Substitutions in a minibinder designed against acylphosphatase

The target is an acylphosphatase from Marinilabiliaceae, with the sequence: MQRVKVLVDGRVQGVGYRYFVNNEATRYGIKGYVKNLPGGQVEIDAEGEIGQLREFLESCYQGPPMSRVDQFHRKQVTPYGYTRFRILHHEDL

The starting design is a minibinder of 90 residues: SLDEEEIEDLLKEADELIDDLLKLIKKEFGKKNRKLYESAKGAVERYKKKARREKEKVKSFADKAFLFQQKFPREKSESTVRAFLEFLEQ

All structures here are computed rather than measured, so every effect on binding is a prediction.

The first trial makes the binder substitutions K12Y/R74W. K12, in helix 1, rests against the target's H89 and forms salt bridges with its E91 and D92, while R74, in helix 3, has no lasting contact with the target. Predicted affinity decreases sharply. Y12 still lies against H89 but cannot form the salt bridges, W74 finds no steady partner, and binder Q69 gains contact with target M66. Losing a positive charge beside the target's acidic tail may be costly, although W74 could also contribute.

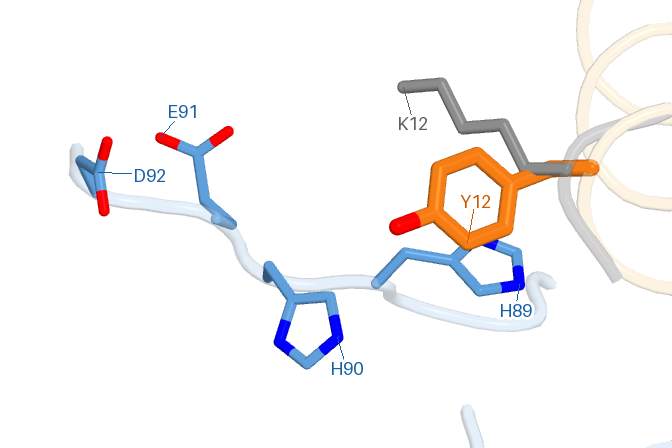
K12Y is shown with target H89, H90, E91 and D92, with the old side chain in gray, the new one in orange and target residues in blue. In every panel, a dashed line is a polar contact in that particular model; the description keeps to bonds found in a majority of the models.

Trial 2 applies D3E/Q69E to the starting design. D3, in the binder's opening loop, forms a salt bridge with target R84. Q69, in helix 3, touches target V15 and hydrogen bonds to the backbone of the flanking G14 and G16. The variant ranks far lower. It cannot be placed reliably on the target, so its contacts are unknown. One possibility is that a charged carboxylate is poorly accommodated against this uncharged loop.

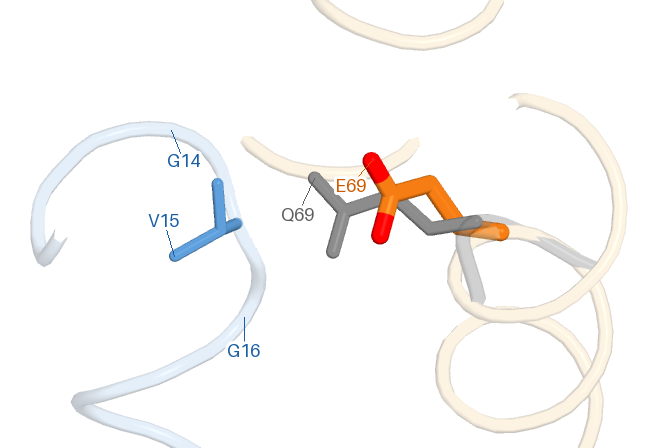
Q69E is laid onto the earlier design's pose beside target G14, V15 and G16.

In trial 3, L24E/Y47F changes residues in helices 1 and 2, neither of which steadily touches the target. Computed binding goes down steeply, and no dependable bound arrangement emerges. The contacts do not explain this result, which might reflect a disturbance of the binder's own fold.

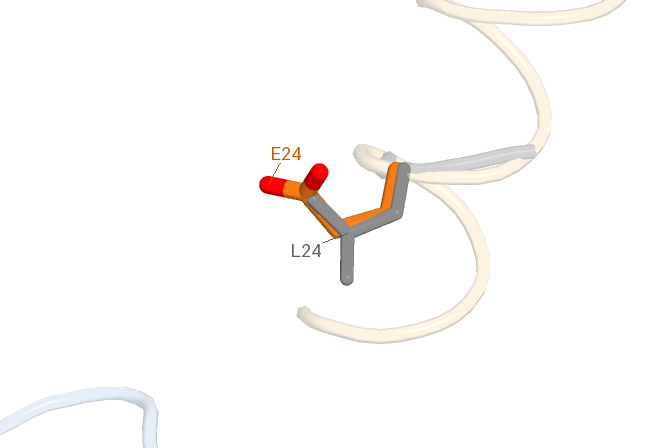
L24E is laid onto the earlier design's pose, with no target residue near enough to draw.

Trial 4 introduces E6Q in helix 1, where the glutamate only grazes target R84 and F85. Predicted affinity increases, and this becomes the best design so far. Q6 hydrogen bonds to the backbone of F85, which lies in a target strand. An amide can both donate and accept hydrogen bonds, which probably suits that backbone better than a carboxylate does. E6Q is carried forward.

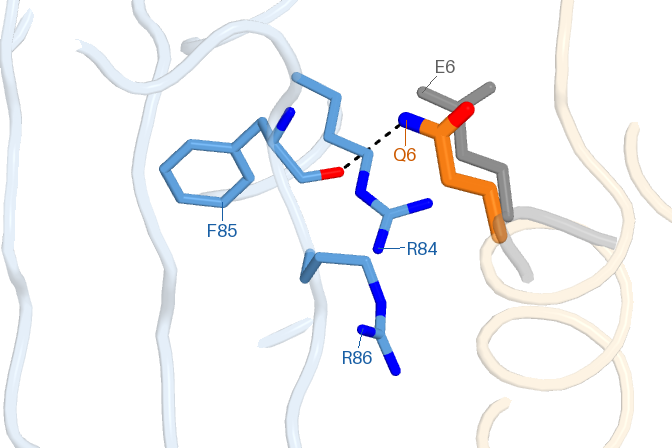
E6Q is shown with target R84, F85 and R86.

Trial 5 adds D9A/K59H. D9, in helix 1, lies against target R86 and I87, forming a salt bridge with the former and a hydrogen bond to the backbone of the latter, though it is also near the like charge of target D92. K59, in helix 3, hydrogen bonds to target Y19 and N23. The pair is predicted to be very harmful, and the binder's placement becomes uncertain. Alanine cannot make the aspartate's polar contacts and histidine lacks the lysine's reach, so either could be responsible.

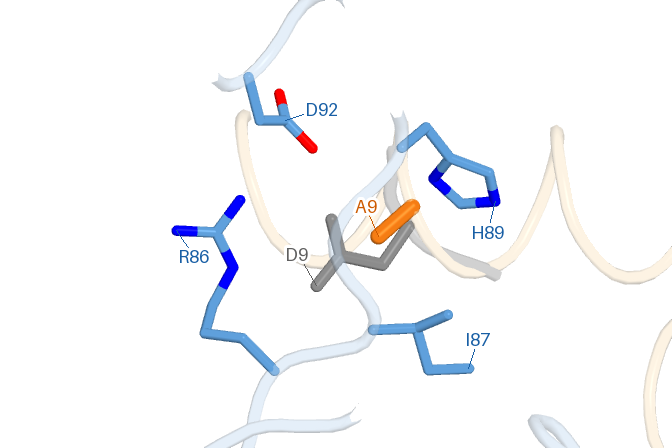
D9A is laid onto the earlier design's pose beside target R86, I87, H89 and D92.

Trial 6 makes K59L alone, again replacing the lysine that bonds to target Y19 and N23. Predicted affinity decreases greatly, with no trustworthy model of the complex. Leucine's side chain cannot hydrogen bond, which suggests that this edge of the target helix needs a long, polar partner.

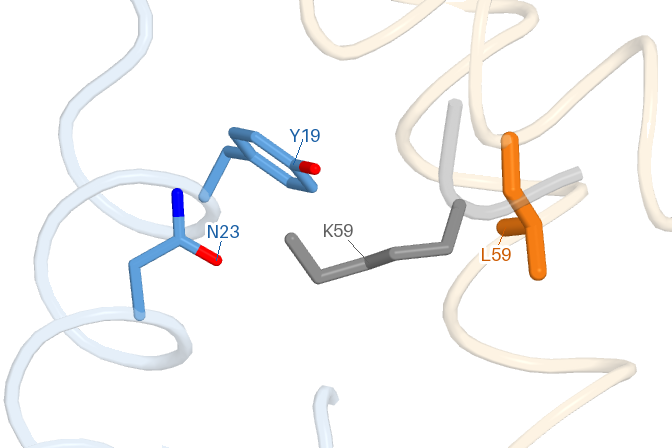
K59L is laid onto the earlier design's pose beside target Y19 and N23.

Both substitutions of trial 7, F68Y/P73Q, fall in helix 3. F68 makes no persistent target contact, and P73 sits against target M66. The design ranks far below the best design so far. Its bound position is too uncertain to reveal new contacts, and this trial alone cannot separate the two effects.

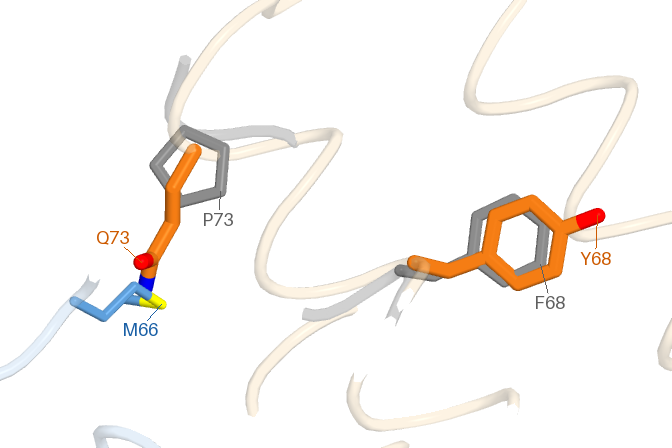
P73Q and F68Y are laid onto the earlier design's pose, with target M66 drawn.

Trial 8 combines D3E/D20N. D3 leans on target R84 and pairs with its charge, while D20, in helix 1, just brushes target G14. Computed binding goes down. E3 no longer holds R84, which binder L2 now touches, and N20 remains marginal at G14. Binder K12 also loses its packing against target E91. Glutamate's extra methylene may misplace the charge at position 3, though D20N cannot be excluded.

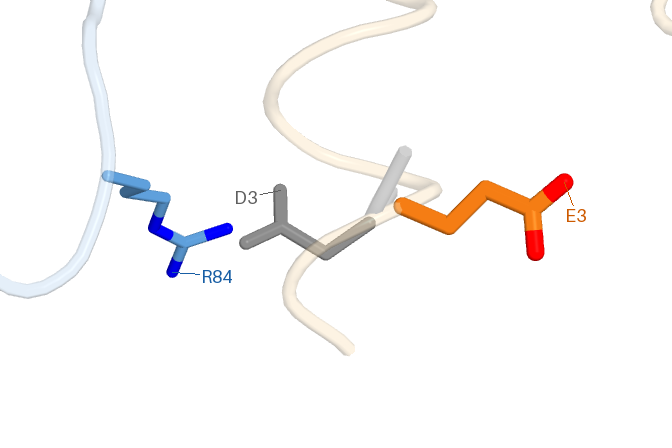
D3E is shown with target R84.

In trial 9, D3L/L10Y replaces the same partner of R84 together with a helix 1 leucine that rests on target Y19. The combination is expected to reduce affinity greatly. L3 loses touch with the target, whereas Y10 keeps the Y19 contact and adds a hydrogen bond to target N22. Binder D63 also settles against Y19, but the hydrogen bonds from binder Q6 to target F85 and from binder K59 to Y19 disappear. The missing salt bridge, displacement by the larger ring, or both may outweigh the gains.

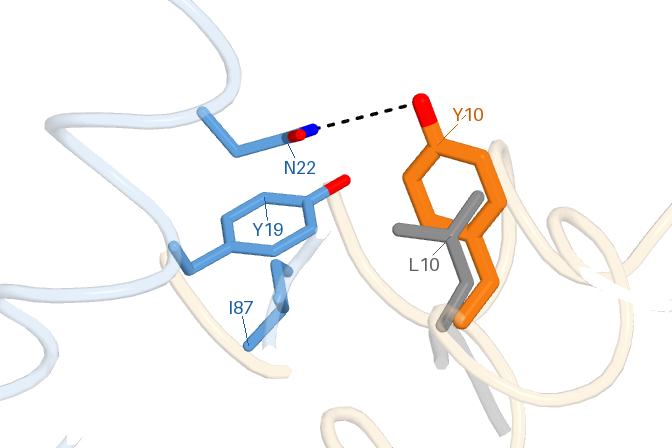
L10Y is shown with target Y19, N22 and I87.

Trial 10 makes E13D in helix 1. E13 nestles among target R18, Y19 and I87, with a salt bridge to R18 and a hydrogen bond to target H89. Predicted affinity decreases sharply. D13 retains Y19, I87 and H89 but loses R18, and binder D3 and E5 lose contacts with target R84 and R86, respectively. Since the charge is unchanged, length appears to matter: aspartate probably cannot reach R18 while the helix stays properly seated.

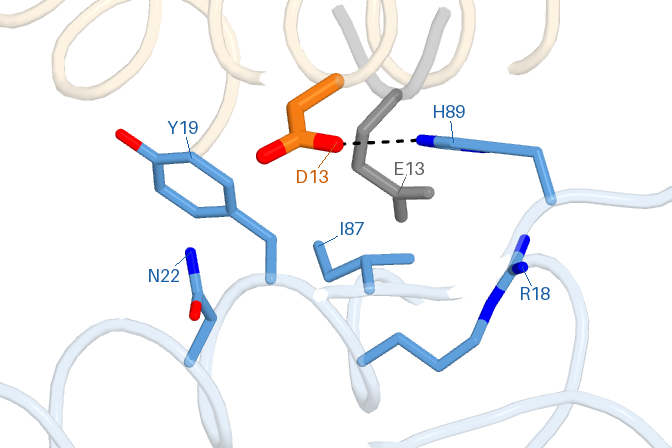
E13D is shown with target R18, Y19, N22, I87 and H89.

Trial 11, E13Y/A62D, replaces that same glutamate and a helix 3 alanine that lies against target Y19. The variant ranks much lower, and its position on the target is unresolved. Tyrosine removes the charge that pairs with target R18, while aspartate puts a charge where a methyl group met an aromatic ring. Either could plausibly disrupt the interface.

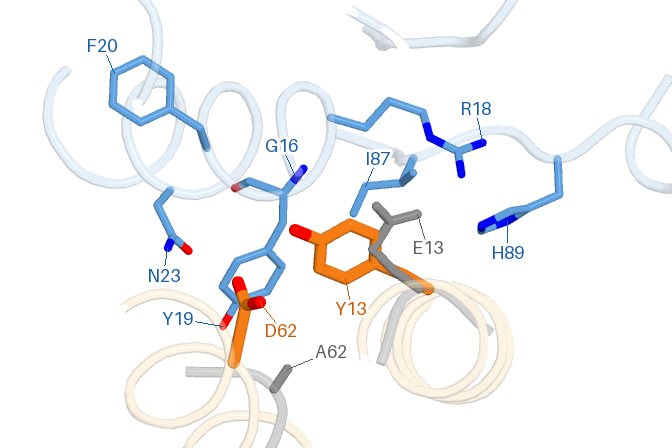
E13Y and A62D are laid onto the earlier design's pose beside target G16, R18, Y19, F20, N23, I87 and H89.

Trial 12 brings together L24E/Q69M. L24 has no regular target partner, and Q69 in the best design so far touches target V15 and hydrogen bonds to the backbone of target G16. Computed binding goes up, and both substitutions are carried forward with E6Q. M69 keeps the V15 contact without the hydrogen bond, E24 stays out of the interface, and binder K59 gains a backbone hydrogen bond with target Y19. A flexible, nonpolar methionine may suit the valine, although its effect is not isolated. Because L24E is tolerated here, Y47F becomes the likelier cause of the loss in trial 3.

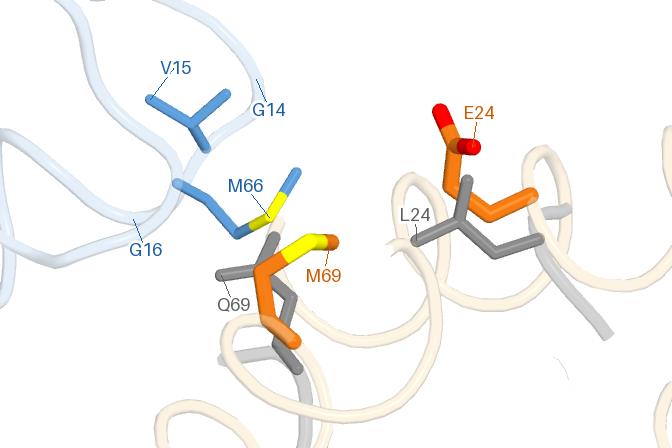
Q69M and L24E are shown, with target G14, V15, G16 and M66 drawn.

In trial 13, E54D/P73Q alters a binder loop residue without steady target contact and the proline beside target M66. The pair is predicted to be harmless but brings no gain, and is not kept. Q73 still touches M66, and binder D63 gains packing against target Y19. Binder M69 loses target V15, however, and binder Q70 loses its contact with target P65 and its bond to the M66 backbone. Proline thus seems dispensable at position 73, which points toward F68Y as the problem in trial 7.

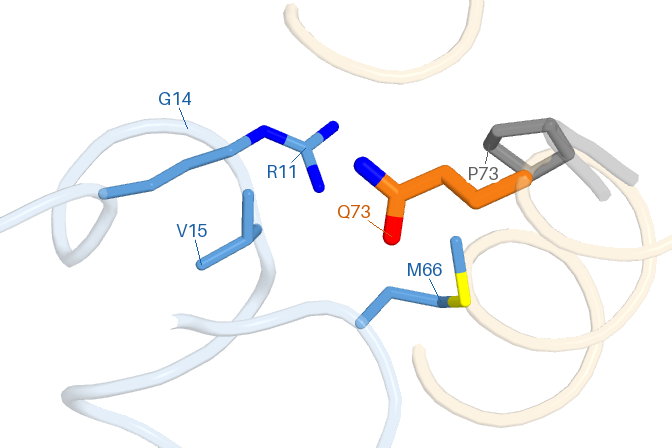
P73Q is shown with target R11, G14, V15 and M66.

Trial 14 places K55P at the start of helix 3, where the lysine has no stable contact with the target. Predicted affinity is essentially unchanged, and the best design so far stands. P55 likewise stays clear of the target, and is probably tolerated because a helix's first turn needs no backbone hydrogen bond donor. Binder K59 loses its bond to target N23, suggesting that this bond matters little.

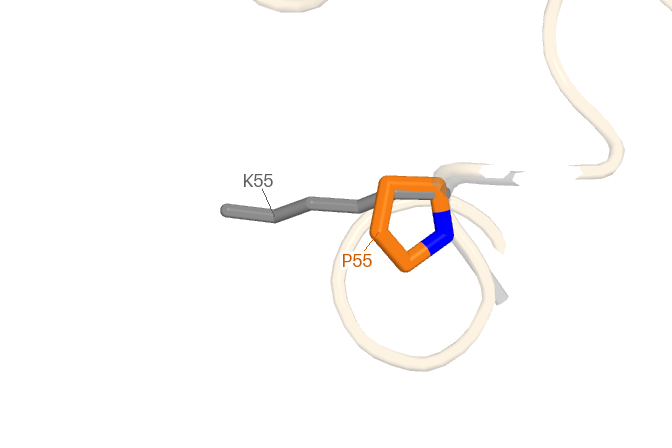
K55P is shown, with no target residue near enough to draw.

Trial 15 tests D9S/P73I, replacing the aspartate that engages target R86 and I87 and the proline against target M66. Computed binding goes down by a wide margin. I73 preserves the M66 contact, but S9 only skims target I87 and H89. Binder D3, E5 and Q6 also lose contacts along target R84 to R86. As in trial 5, a large loss accompanies removal of D9, suggesting that it anchors this end of helix 1, although neither trial changes it alone.

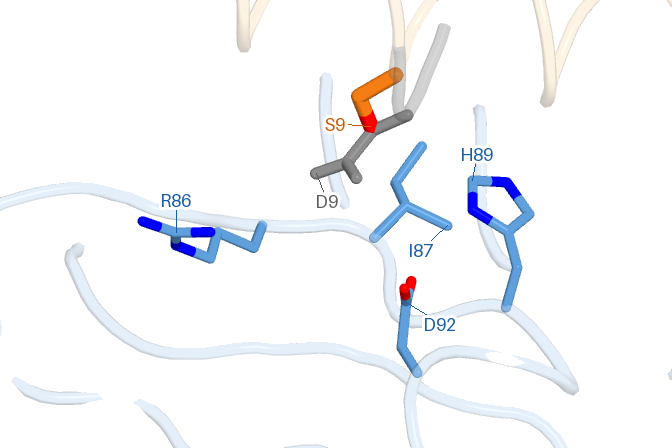
D9S is shown with target R86, I87, H89 and D92.

Trial 16, L10Y/E13Q, changes two neighbors of target Y19, of which E13 also engages target R18, I87 and H89. These substitutions are expected to reduce affinity severely. Both new residues touch Y19 and Q13 keeps I87, but its links to R18 and H89 are gone. Binder D3, E5 and Q6 again lose contacts. Neutralizing position 13 is a likely cause, though L10Y also appears in the poorly ranked trial 9.

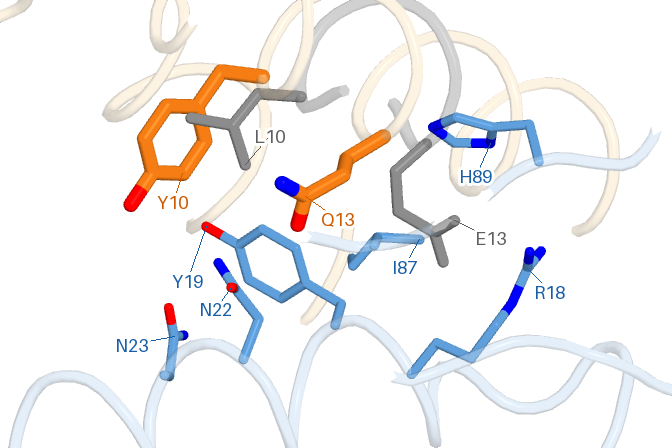
E13Q and L10Y are shown with target R18, Y19, N22, N23, I87 and H89.

Trial 17 makes I18A/K71I, in helices 1 and 3, at positions with no sustained target contact. The variant ranks higher and becomes the best design so far, with both substitutions retained. Neither new residue engages the target, and binder K59 and D63 lose their backbone hydrogen bonds with target Y19, while K59 also releases target N23. The contacts do not account for the gain, which may arise within the binder itself.

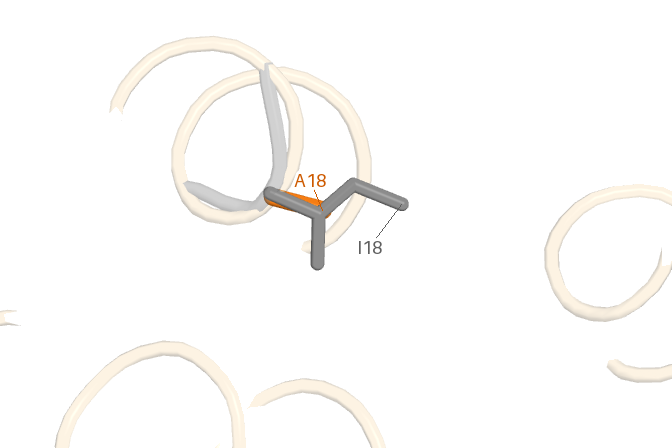
I18A is shown, with no target residue near enough to draw.

Trial 18 applies E13Q/D20T. E13 still pairs with target R18 and contacts target Y19, I87 and H89, while D20 now rests on target G14. Predicted affinity decreases steeply. Q13 keeps the same neighbors and hydrogen bonds to the Y19 backbone, but has no salt bridge. T20 scarcely reaches G14, and binder R74 loses contact with target M66. New hydrogen bonds from binder D9, K59 and D63 do not compensate. D20T may contribute, but every replacement of E13 accompanies a large loss, consistent with a need for both its charge and its length.

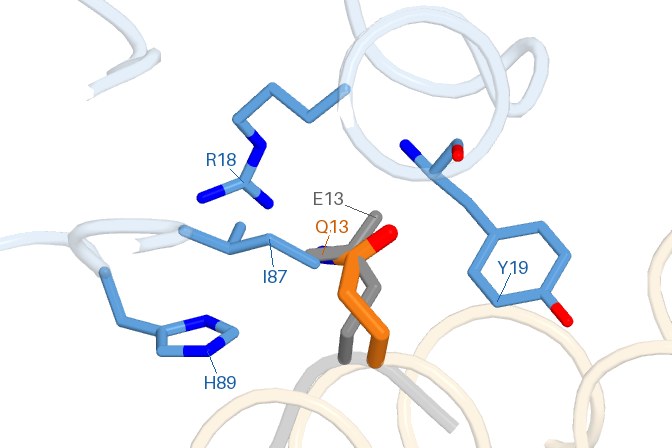
E13Q is shown with target R18, Y19, I87 and H89.

The best design overall comes from trial 17 and carries E6Q/I18A/L24E/Q69M/K71I. It ranks far higher than the starting design, and its interface is predicted with confidence. Its sequence is: SLDEEQIEDLLKEADELADDLLKEIKKEFGKKNRKLYESAKGAVERYKKKARREKEKVKSFADKAFLFMQIFPREKSESTVRAFLEFLEQ

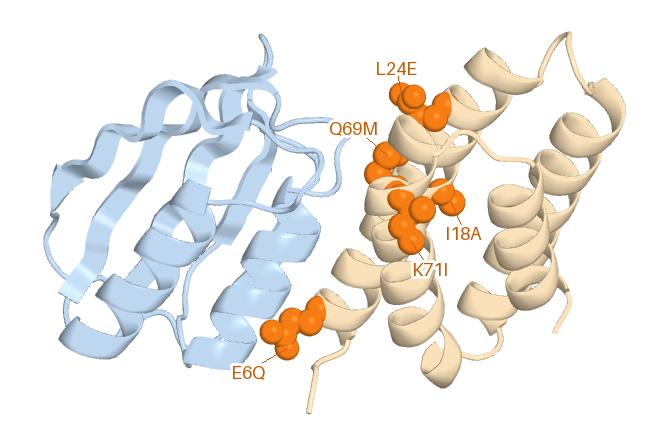
The whole final complex is shown with the target in pale blue, the binder in pale orange and the side chains that differ from the start as orange spheres.

Against this target, the predictions favor an acidic face along the binder's opening loop and helix 1. Binder D3, E5 and D9 meet target R84 and R86, while binder E13 and E16 meet target R18, with the clearest evidence for a full-length glutamate at position 13. Position 6 is better as a neutral glutamine that bonds to the target's F85 backbone, and lysine appears worth keeping at position 12, beside target H89.

Around target Y19, the favored design has nonpolar L10, L17, A62 and F66, with hydrogen bonds from K59 and D63. Further along helix 3, an uncharged residue such as M69 suits target V15, Q70 and R74 bond to the backbone of target loops, and position 73 accepts proline or glutamine against target M66. The roles of binder E5, E16, L17, D63, F66 and Q70 rest on modeled contacts alone, since none is substituted.

The predictions argue most directly against shortening binder E13 or replacing K59 with leucine. Paired substitutions also caution against removing the charge at binder positions 3, 9, 12 or 13, adding an acid at 62 or 69, and enlarging L10 to tyrosine. Positions outside the interface should not be assumed neutral, since changes there can move computed binding in either direction.